Engineer: An isoleucine on an exposed strand of this bacterial lysozyme offers a greasy handle between charged and polar neighbours. The target sequence is: MTDVSSSSAGGAWELPRTVRAFMDTLAFAEGTKARYNYIFTFVTFNSYADHPRKAICAGKLCSTAAGRYQFLSKTWDGLAPGLGLTEFTPPSQEKAALEIIRRAGAYNRVLKSNVYENFTSALAKLNTTWASLPGSPYGQPTHPTSELWKVYKAALAKY

The starting minibinder is: QKFDLKKEYKKIKEVLEKHGLKLVSAKADENNELILRLKGKKLREALQNPPKGKKEIEKALKIIDEAVKDVIEKNKDKKPFEIRIIIE

Co-folded model of the target and the binder:
């Protein structure tokens, strides 16, 4: 089995095609694409030994968001011990993102997200977690569902 | 639990100021947050346009990582904790 996606280079376990493509779509929505080492301003950090835990801020808006799925440091610390995660490596970030999806009750929708209605349902279940998703209540710029669907379908074709 | 900065403040200040980042204050609160207030004209300008200022921000992050590495190591078992760097 050959997987040429840069996203799969960061995943240490096999995932269903739909789940992999959905997670690529989340990364697109968060602006990180294939990178696991971004902080909030899309500046890179150099070590996967731990979540960076740092925000560099000017003005009012300030965030510790880091990684491919832009984990807040406190969100990470609430997940990592129960998952046995001691590092912030790409495989660890993948496991944490999946756990968030499971806790939101969205995993079955993500698994069946090759059906449009399941895709939109999954986005709706997750838009309080990831502010860039359509319908998010946080007042930050979001991506239209139609854009994310195109990204998803392109990602799905790779697997 | 609160970061103990007594021993670390001088090191943090020396590392930052060696690289042109003036340490205005370092404070720890009861929520395990270390708040560093810095002055740095180039960094503040870079933060007004992060894509254009990316290299300056990355340079600053490395300097800050060096400045706080001992504090992080001493507090690694007190998670959750955060470090906030506010550029004035």
């Amino acid at each position: 089995m050959t997987d040429v996606s840069s996203s799969s280079a960061g995943g240490a376990w096999e995932l269903p095609r739909t789940v992999r493509a959905f997670m690529d779509t989340l990364a697109f929505a968060e602006g990180t694409k294939a990178r696991y080492n971004y902080i909030f301003t899309f500046v890179t950090f150099n070590s996967y030994a731990d979540h960076p835990r740092k925000a560099i801020c000017a003005g009012k808006l300030c965030s510790t968001a880091a990684g491919r799925y832009q984990f807040l440091s406190k969100t990470w610390d609430g997940l990592a011990p129960g998952l046995g995660l001691t590092e912030f490596t790409p495989p660890s970030q993948e496991k944490a993102a999946l756990e968030i999806i499971r806790r939101a009750g969205a995993y079955n929708r993500v698994l069946k997200s090759n059906v449009y209605e399941n895709f939109t349902s999954a986005l709706a279940k997750l838009n309080t977690t990831w502010a860039s998703l359509p319908g998010s209540p946080y007042g930050q710029p979001t991506h239209p569902t139609s854009e994310l669907w195109k990204v998803y379908k392109a990602a799905l074709a790779k697997y | 639990q609160k970061f103990d900065l007594k021993k670390e403040y001088k090191k943090i200040k020396e590392v930052l100021e060696k690289h042109g980042l003036k340490l205005v204050s370092a404070k720890a609160d009861e929520n395990n947050e270390l708040i560093l207030r810095l002055k740095g004209k180039k960094l503040r300008e870079a933060l007004q346009n992060p894509p254009k200022g990316k290299k300056e921000i990355e340079k600053a992050l490395k300097i800050i990582d060096e400045a706080v590495k001992d504090v992080i190591e001493k507090n690694k078992d007190k998670k959750p904790f955060e470090i906030r760097i506010i550029i004035e």

Analyst: Every structure and binding effect here is computed, not measured. The binder's third strand pairs with the target's backbone from Arg53 to Cys57, while its helices cover the target's Val43 and that isoleucine, Ile56.

Engineer: What about the binder swaps P80T/F81E? Pro80 rests against target Asp77, and Phe81 against target Arg53, with a backbone hydrogen bond.

Analyst: This mutant is predicted to bind more weakly. Both new residues only graze Arg53, and the hydrogen bond goes, suggesting a looser loop.

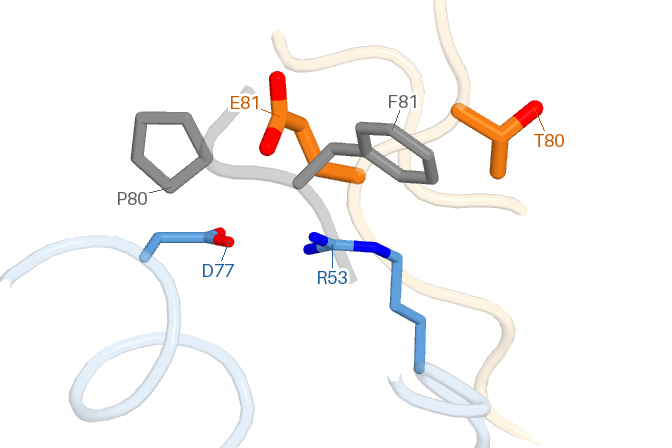
P80T/F81E near target Arg53 and Asp77, with old side chains gray, new ones orange and target residues blue. Each close-up shows one of several predicted models, with close polar atoms joined by dashes; the text goes by what most predictions agree on, which may be fewer bonds.

Engineer: And E33W/R44D/E58L/P80K? Glu33 salt-bridges target Lys74, Arg44 brushes target Ala58 and Gly59, Glu58 hydrogen-bonds target Thr44, and Pro80 meets target Asp77.

Analyst: Predicted binding is far weaker, with no reliable placement. Tryptophan and leucine cannot reproduce those polar links, which may contribute.

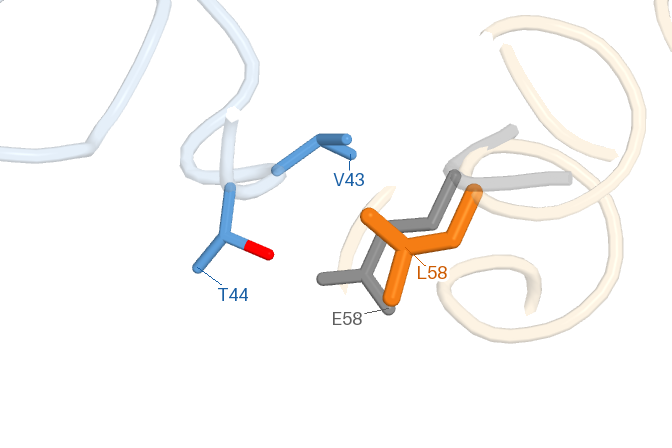
E58L overlaid on the earlier pose, by target Val43 and Thr44.

Engineer: K54N/D65E? The binder's Lys54 touches target Val43, and its Asp65 pairs with the target's own Lys54.

Analyst: It is predicted to bind much more weakly, and its position becomes uncertain. Glutamate keeps the charge, so altered side-chain reach may matter at either position.

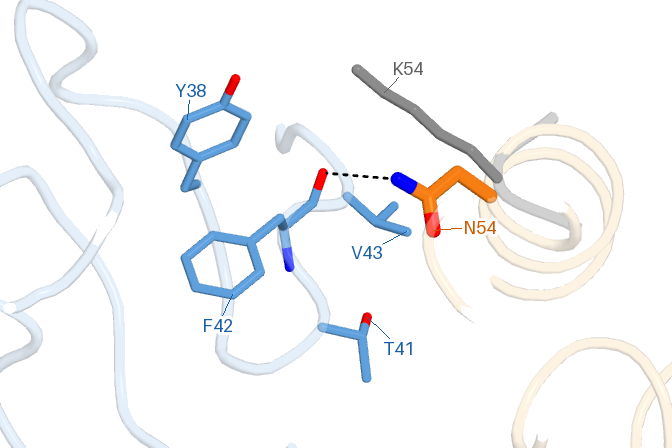
K54N beside target Thr41, Phe42 and Val43.

Engineer: Take L47D/E58G/P80T/E82K. Leu47 covers target Ile56 and Ala58, Glu58 bonds to target Thr44, Pro80 meets target Asp77, and Glu82 hydrogen-bonds target Ser73.

Analyst: Far weaker binding is expected, without a dependable pose. Charge against a hydrophobic patch, glycine in a helix and lysine near target Lys74 are all plausible costs.

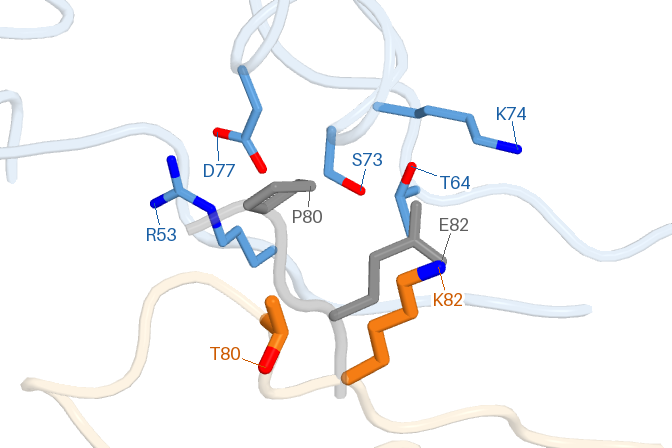
E82K and P80T near target Arg53, Ser73, Lys74 and Asp77.

Engineer: L47A/R84E? Leu47 has that hydrophobic contact, while Arg84 skims target Ala55 and Cys62 through Thr64.

Analyst: The prediction is much weaker binding, with no settled arrangement. Alanine probably leaves target Ile56 underpacked, though the charge reversal could also hurt.

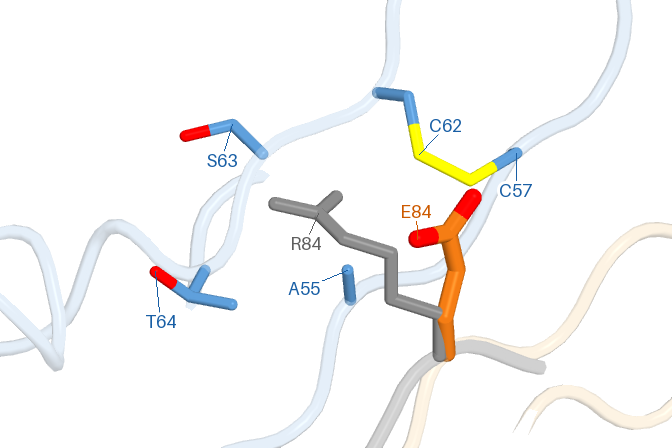
R84E near target Ala55, Cys62 and Thr64.

Engineer: How does I57M/L61I fare? Ile57 touches target Val43, and Leu61 spans target Ile39, Val43 and Ile56.

Analyst: It is predicted to bind more weakly. Met57 adds target Thr41, but Ile61 keeps only Val43. Branching nearer the backbone may shorten its reach across the patch.

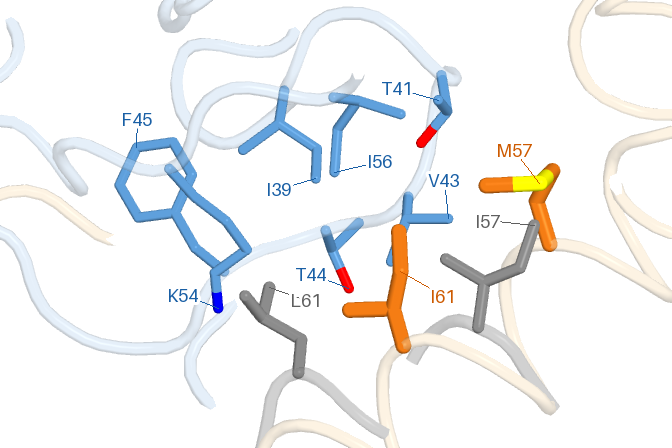
I57M/L61I among target Ile39, Thr41, Val43 and Ile56.

Engineer: E33P/I64R? Glu33 pairs with target Lys74, and Ile64 leans on target Ile56.

Analyst: Binding is modelled as far weaker, and no trustworthy complex emerges. Proline may disrupt the binder's strand, and arginine brings charge to a greasy spot.

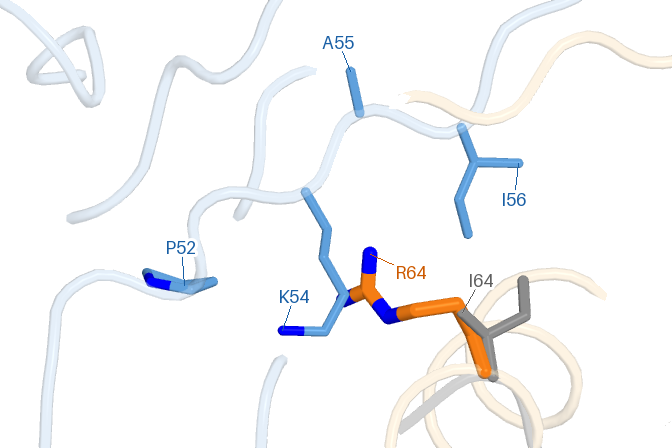
I64R overlaid on the earlier pose, near target Lys54 and Ile56.

Engineer: Consider R44K/E58D/E82V/I85L. Arg44 grazes target Ala58, the glutamates bond to target Thr44 and Ser73, and Ile85 pairs with the target strand, touching Lys54 and Ile56.

Analyst: This one is predicted to bind far more weakly, its docking unresolved. Aspartate may fall short of Thr44, valine has no side-chain hydrogen bond to offer, and leucine favors strands less than isoleucine.

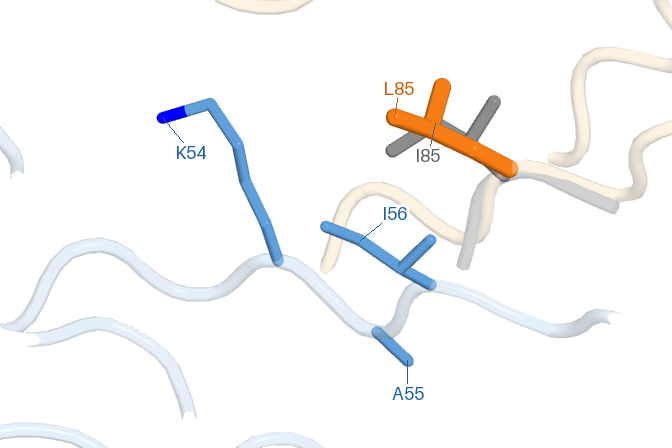
I85L facing target Lys54, Ala55 and Ile56.

Engineer: K62L/I64N? Lys62 just reaches target Asn46, and Ile64 contacts target Ile56.

Analyst: Weaker binding is predicted. Neither replacement holds a lasting contact, and the binder's Leu61 also leaves Ile56, so thinner cover there may be responsible.

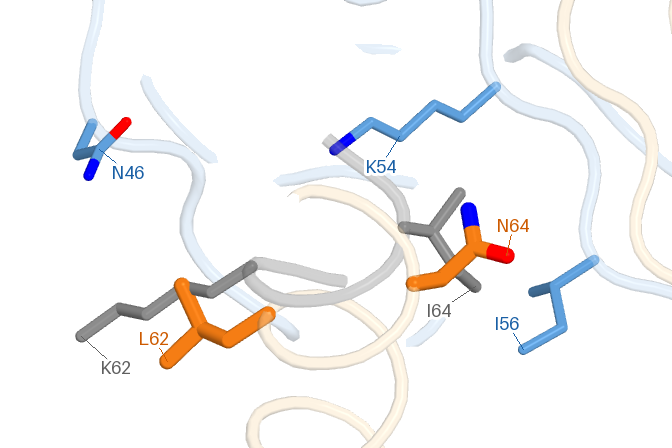
K62L/I64N near target Asn46, Lys54 and Ile56.

Engineer: E58Q/I83Q? Glu58 touches target Val43 and bonds to Thr44. Ile83 makes backbone bonds to target Arg53 and Ala55 and lies against Lys54.

Analyst: The mutant is predicted to bind more tightly and becomes the current lead. Both glutamines keep those contacts. The binder's Ile57 gains target Thr41 and its Glu82 gains target Arg53, while its Ile64 leaves target Ile56. Glutamine may suit these polar surroundings, but neither swap can be credited alone.

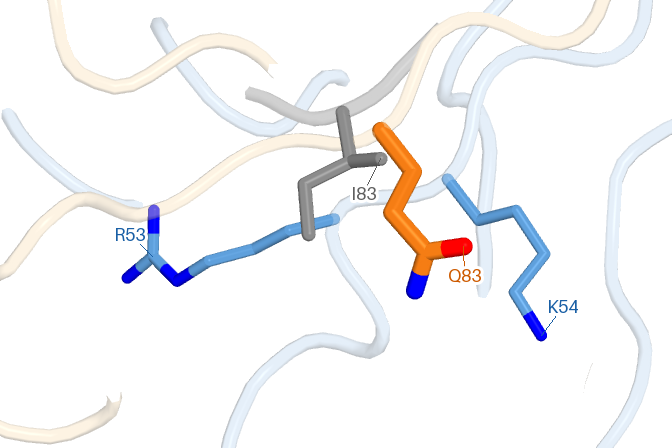
I83Q beside target Arg53 and Lys54.

Engineer: From that lead, P80V/F81L/Q83L/I87T? Pro80 and Phe81 now only brush target Arg53, Gln83 pairs with the target strand, and Ile87 makes a backbone bond to target Cys57.

Analyst: It is expected to bind much more weakly. Yet the pairing survives, and Thr87 adds a hydrogen bond to Cys57. The contacts do not explain the drop.

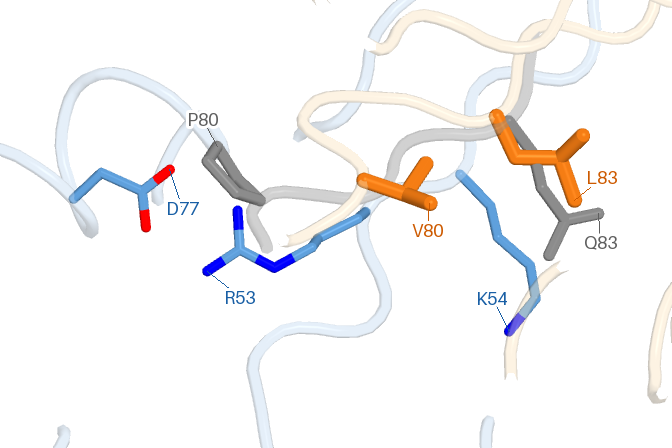
Q83L and P80V near target Arg53, Lys54 and Asp77.

Engineer: R44F/I57S/K62N/R84V? Arg44 and Lys62 have no persistent partners, Ile57 touches target Thr41 and Val43, and Arg84 touches target Cys57.

Analyst: Tighter binding is predicted, so the current lead takes these swaps too. Phe44 lies over target Ala58 and Gly59, and Val84 meets target Ala55. Ser57 only skims target Val43, and Asn62 stays free. The new nonpolar contacts plausibly help, since small target residues leave room for a ring and valine suits strands.

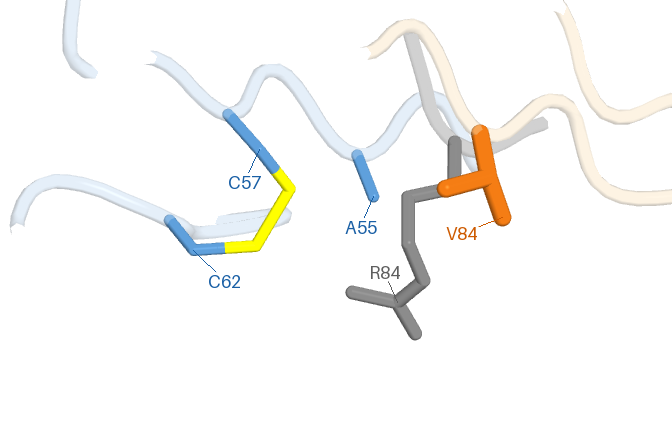
R84V by target Ala55, Cys57 and Cys62.

Engineer: L36I/Q58E/I85V/I86K? Leu36 makes no regular contact, Gln58 bonds to target Thr44, Ile85 touches target Lys54 and Ile56, and Ile86 grazes target Cys57.

Analyst: Against the current lead, it is predicted to bind more weakly. Lys86 settles against Cys57, but Val85 loses Lys54, and Glu58 misses the Thr44 bonds it makes in the starting design. Either loss could contribute.

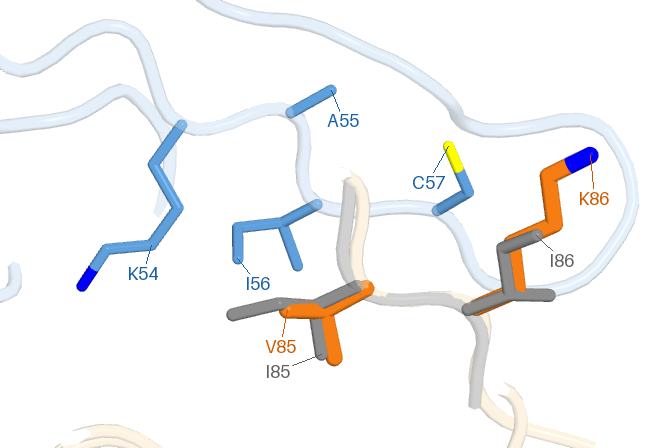
I85V and I86K along target Lys54, Ala55, Ile56 and Cys57.

Engineer: L47K/Q48H/P50L/V84F? Leu47 covers target Thr41, Ile56 and Ala58, and Gln48 brushes Ala58. Pro50 meets target Thr41 and Phe42, and Val84 meets target Ala55.

Analyst: Computed binding is far weaker, with no convincing placement. Lysine probably suits Leu47's hydrophobic surroundings poorly, and the bulkier residues may crowd the interface.

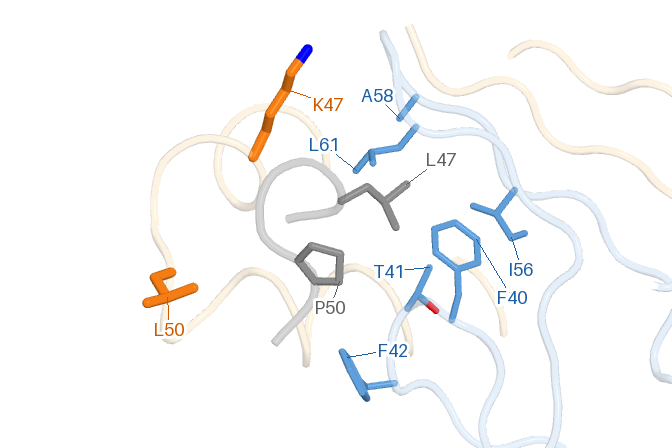
L47K and P50L overlaid on the earlier pose, near target Thr41, Phe42, Ile56 and Ala58.

Engineer: P51N/I85R? Pro51 rests on target Phe42, and Ile85 lies along the target strand at Lys54 and Ile56.

Analyst: It is predicted to bind much more weakly, and the pose is undetermined. Arginine beside Lys54 may be repelled, while asparagine gives up proline's rigidity.

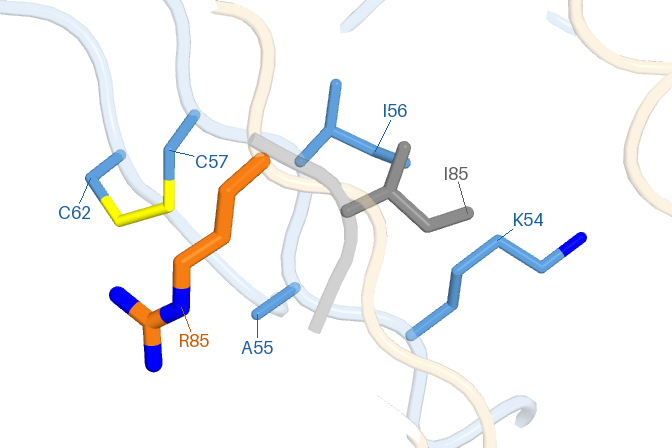
I85R overlaid on the earlier pose, near target Lys54 and Ile56.

Engineer: P50V/L61A/F81I/E82A? Pro50 touches target Thr41 and Phe42, and Leu61 spans target Val43 and Ile56. Phe81 grazes target Arg53, while Glu82 salt-bridges it and bonds to target Ser73.

Analyst: The models predict far weaker binding. Val50 keeps only Phe42, Ala61 hardly reaches its partners, and Ala82 loses both polar links. The cost is probably shared.

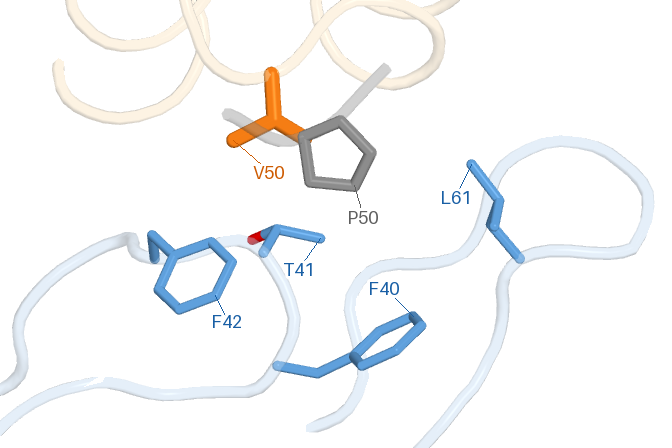
P50V near target Thr41 and Phe42.

Engineer: E82P/I85V? Glu82 holds target Arg53 and Ser73, and Ile85 has backbone bonds to target Ala55 and Cys57.

Analyst: Much weaker binding is predicted. The binder shifts, those bonds vanish, and its Phe44 leaves target Ala58 and Gly59. Val85 keeps the pairing in an earlier mutant, so proline is the likelier disruptor.

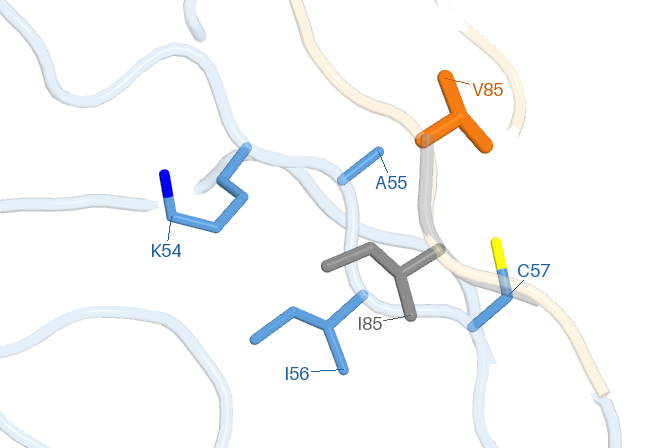
I85V alongside target Lys54, Ala55, Ile56 and Cys57.

Engineer: E82D/I86L? Glu82 links target Arg53 and Ser73, and Ile86 lightly touches target Cys57.

Analyst: This mutant is predicted to bind far more weakly, with no credible pose. Aspartate keeps the charge but may be too short, though leucine's share is unknown.

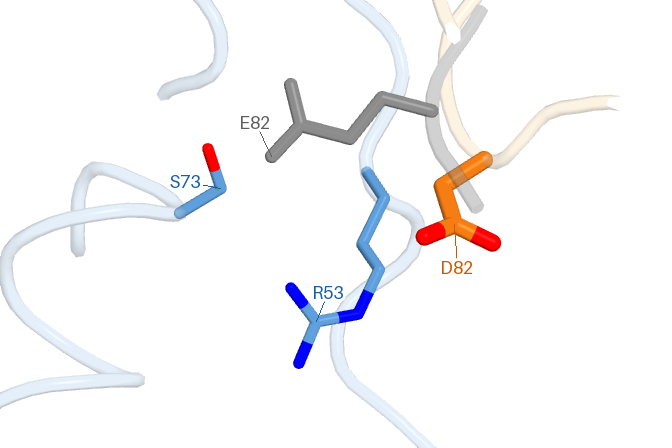
E82D overlaid on the earlier pose, near target Arg53 and Ser73.

Engineer: Which design comes out best overall?

Analyst: The current lead, carrying R44F/I57S/E58Q/K62N/I83Q/R84V. It is predicted to bind far more tightly than the start, with a confidently modelled interface. Its sequence is: QKFDLKKEYKKIKEVLEKHGLKLVSAKADENNELILRLKGKKLFEALQNPPKGKKESQKALNIIDEAVKDVIEKNKDKKPFEQVIIIE

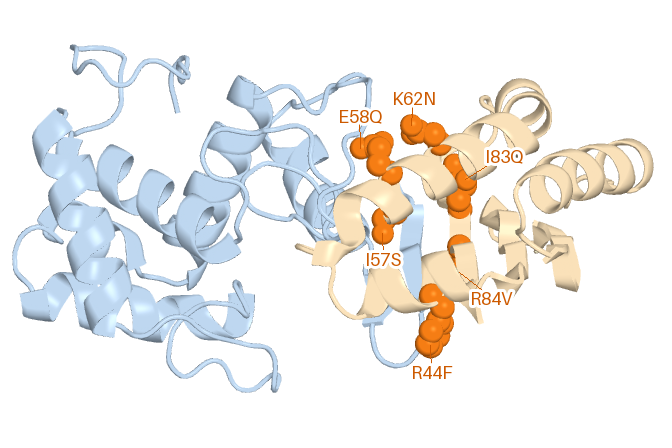
The final complex, with the target pale blue, the binder pale orange and changed side chains as orange spheres.

Engineer: So what does this target want from a binder?

Analyst: The predictions favor a strand whose positions 83, 85 and 87 pair with the target's Arg53, Ala55 and Cys57. They favor hydrophobic cover for the target's Val43 and Ile56, supplied by the binder's Leu47, Leu61 and Ile85, and prolines at 50 and 51 against target Phe42. Phe44 and Val84 add nonpolar contact over small target residues.

Around that core, they favor polar side chains with enough reach: Gln58 for target Thr44, Glu82 for target Arg53 and Ser73, and Asp65 for target Lys54. They disfavor charged or smaller residues on the hydrophobic patch, proline in the pairing strand, and shortening at 58 or 82. Since every mutant combines swaps, these single-position preferences remain inferences.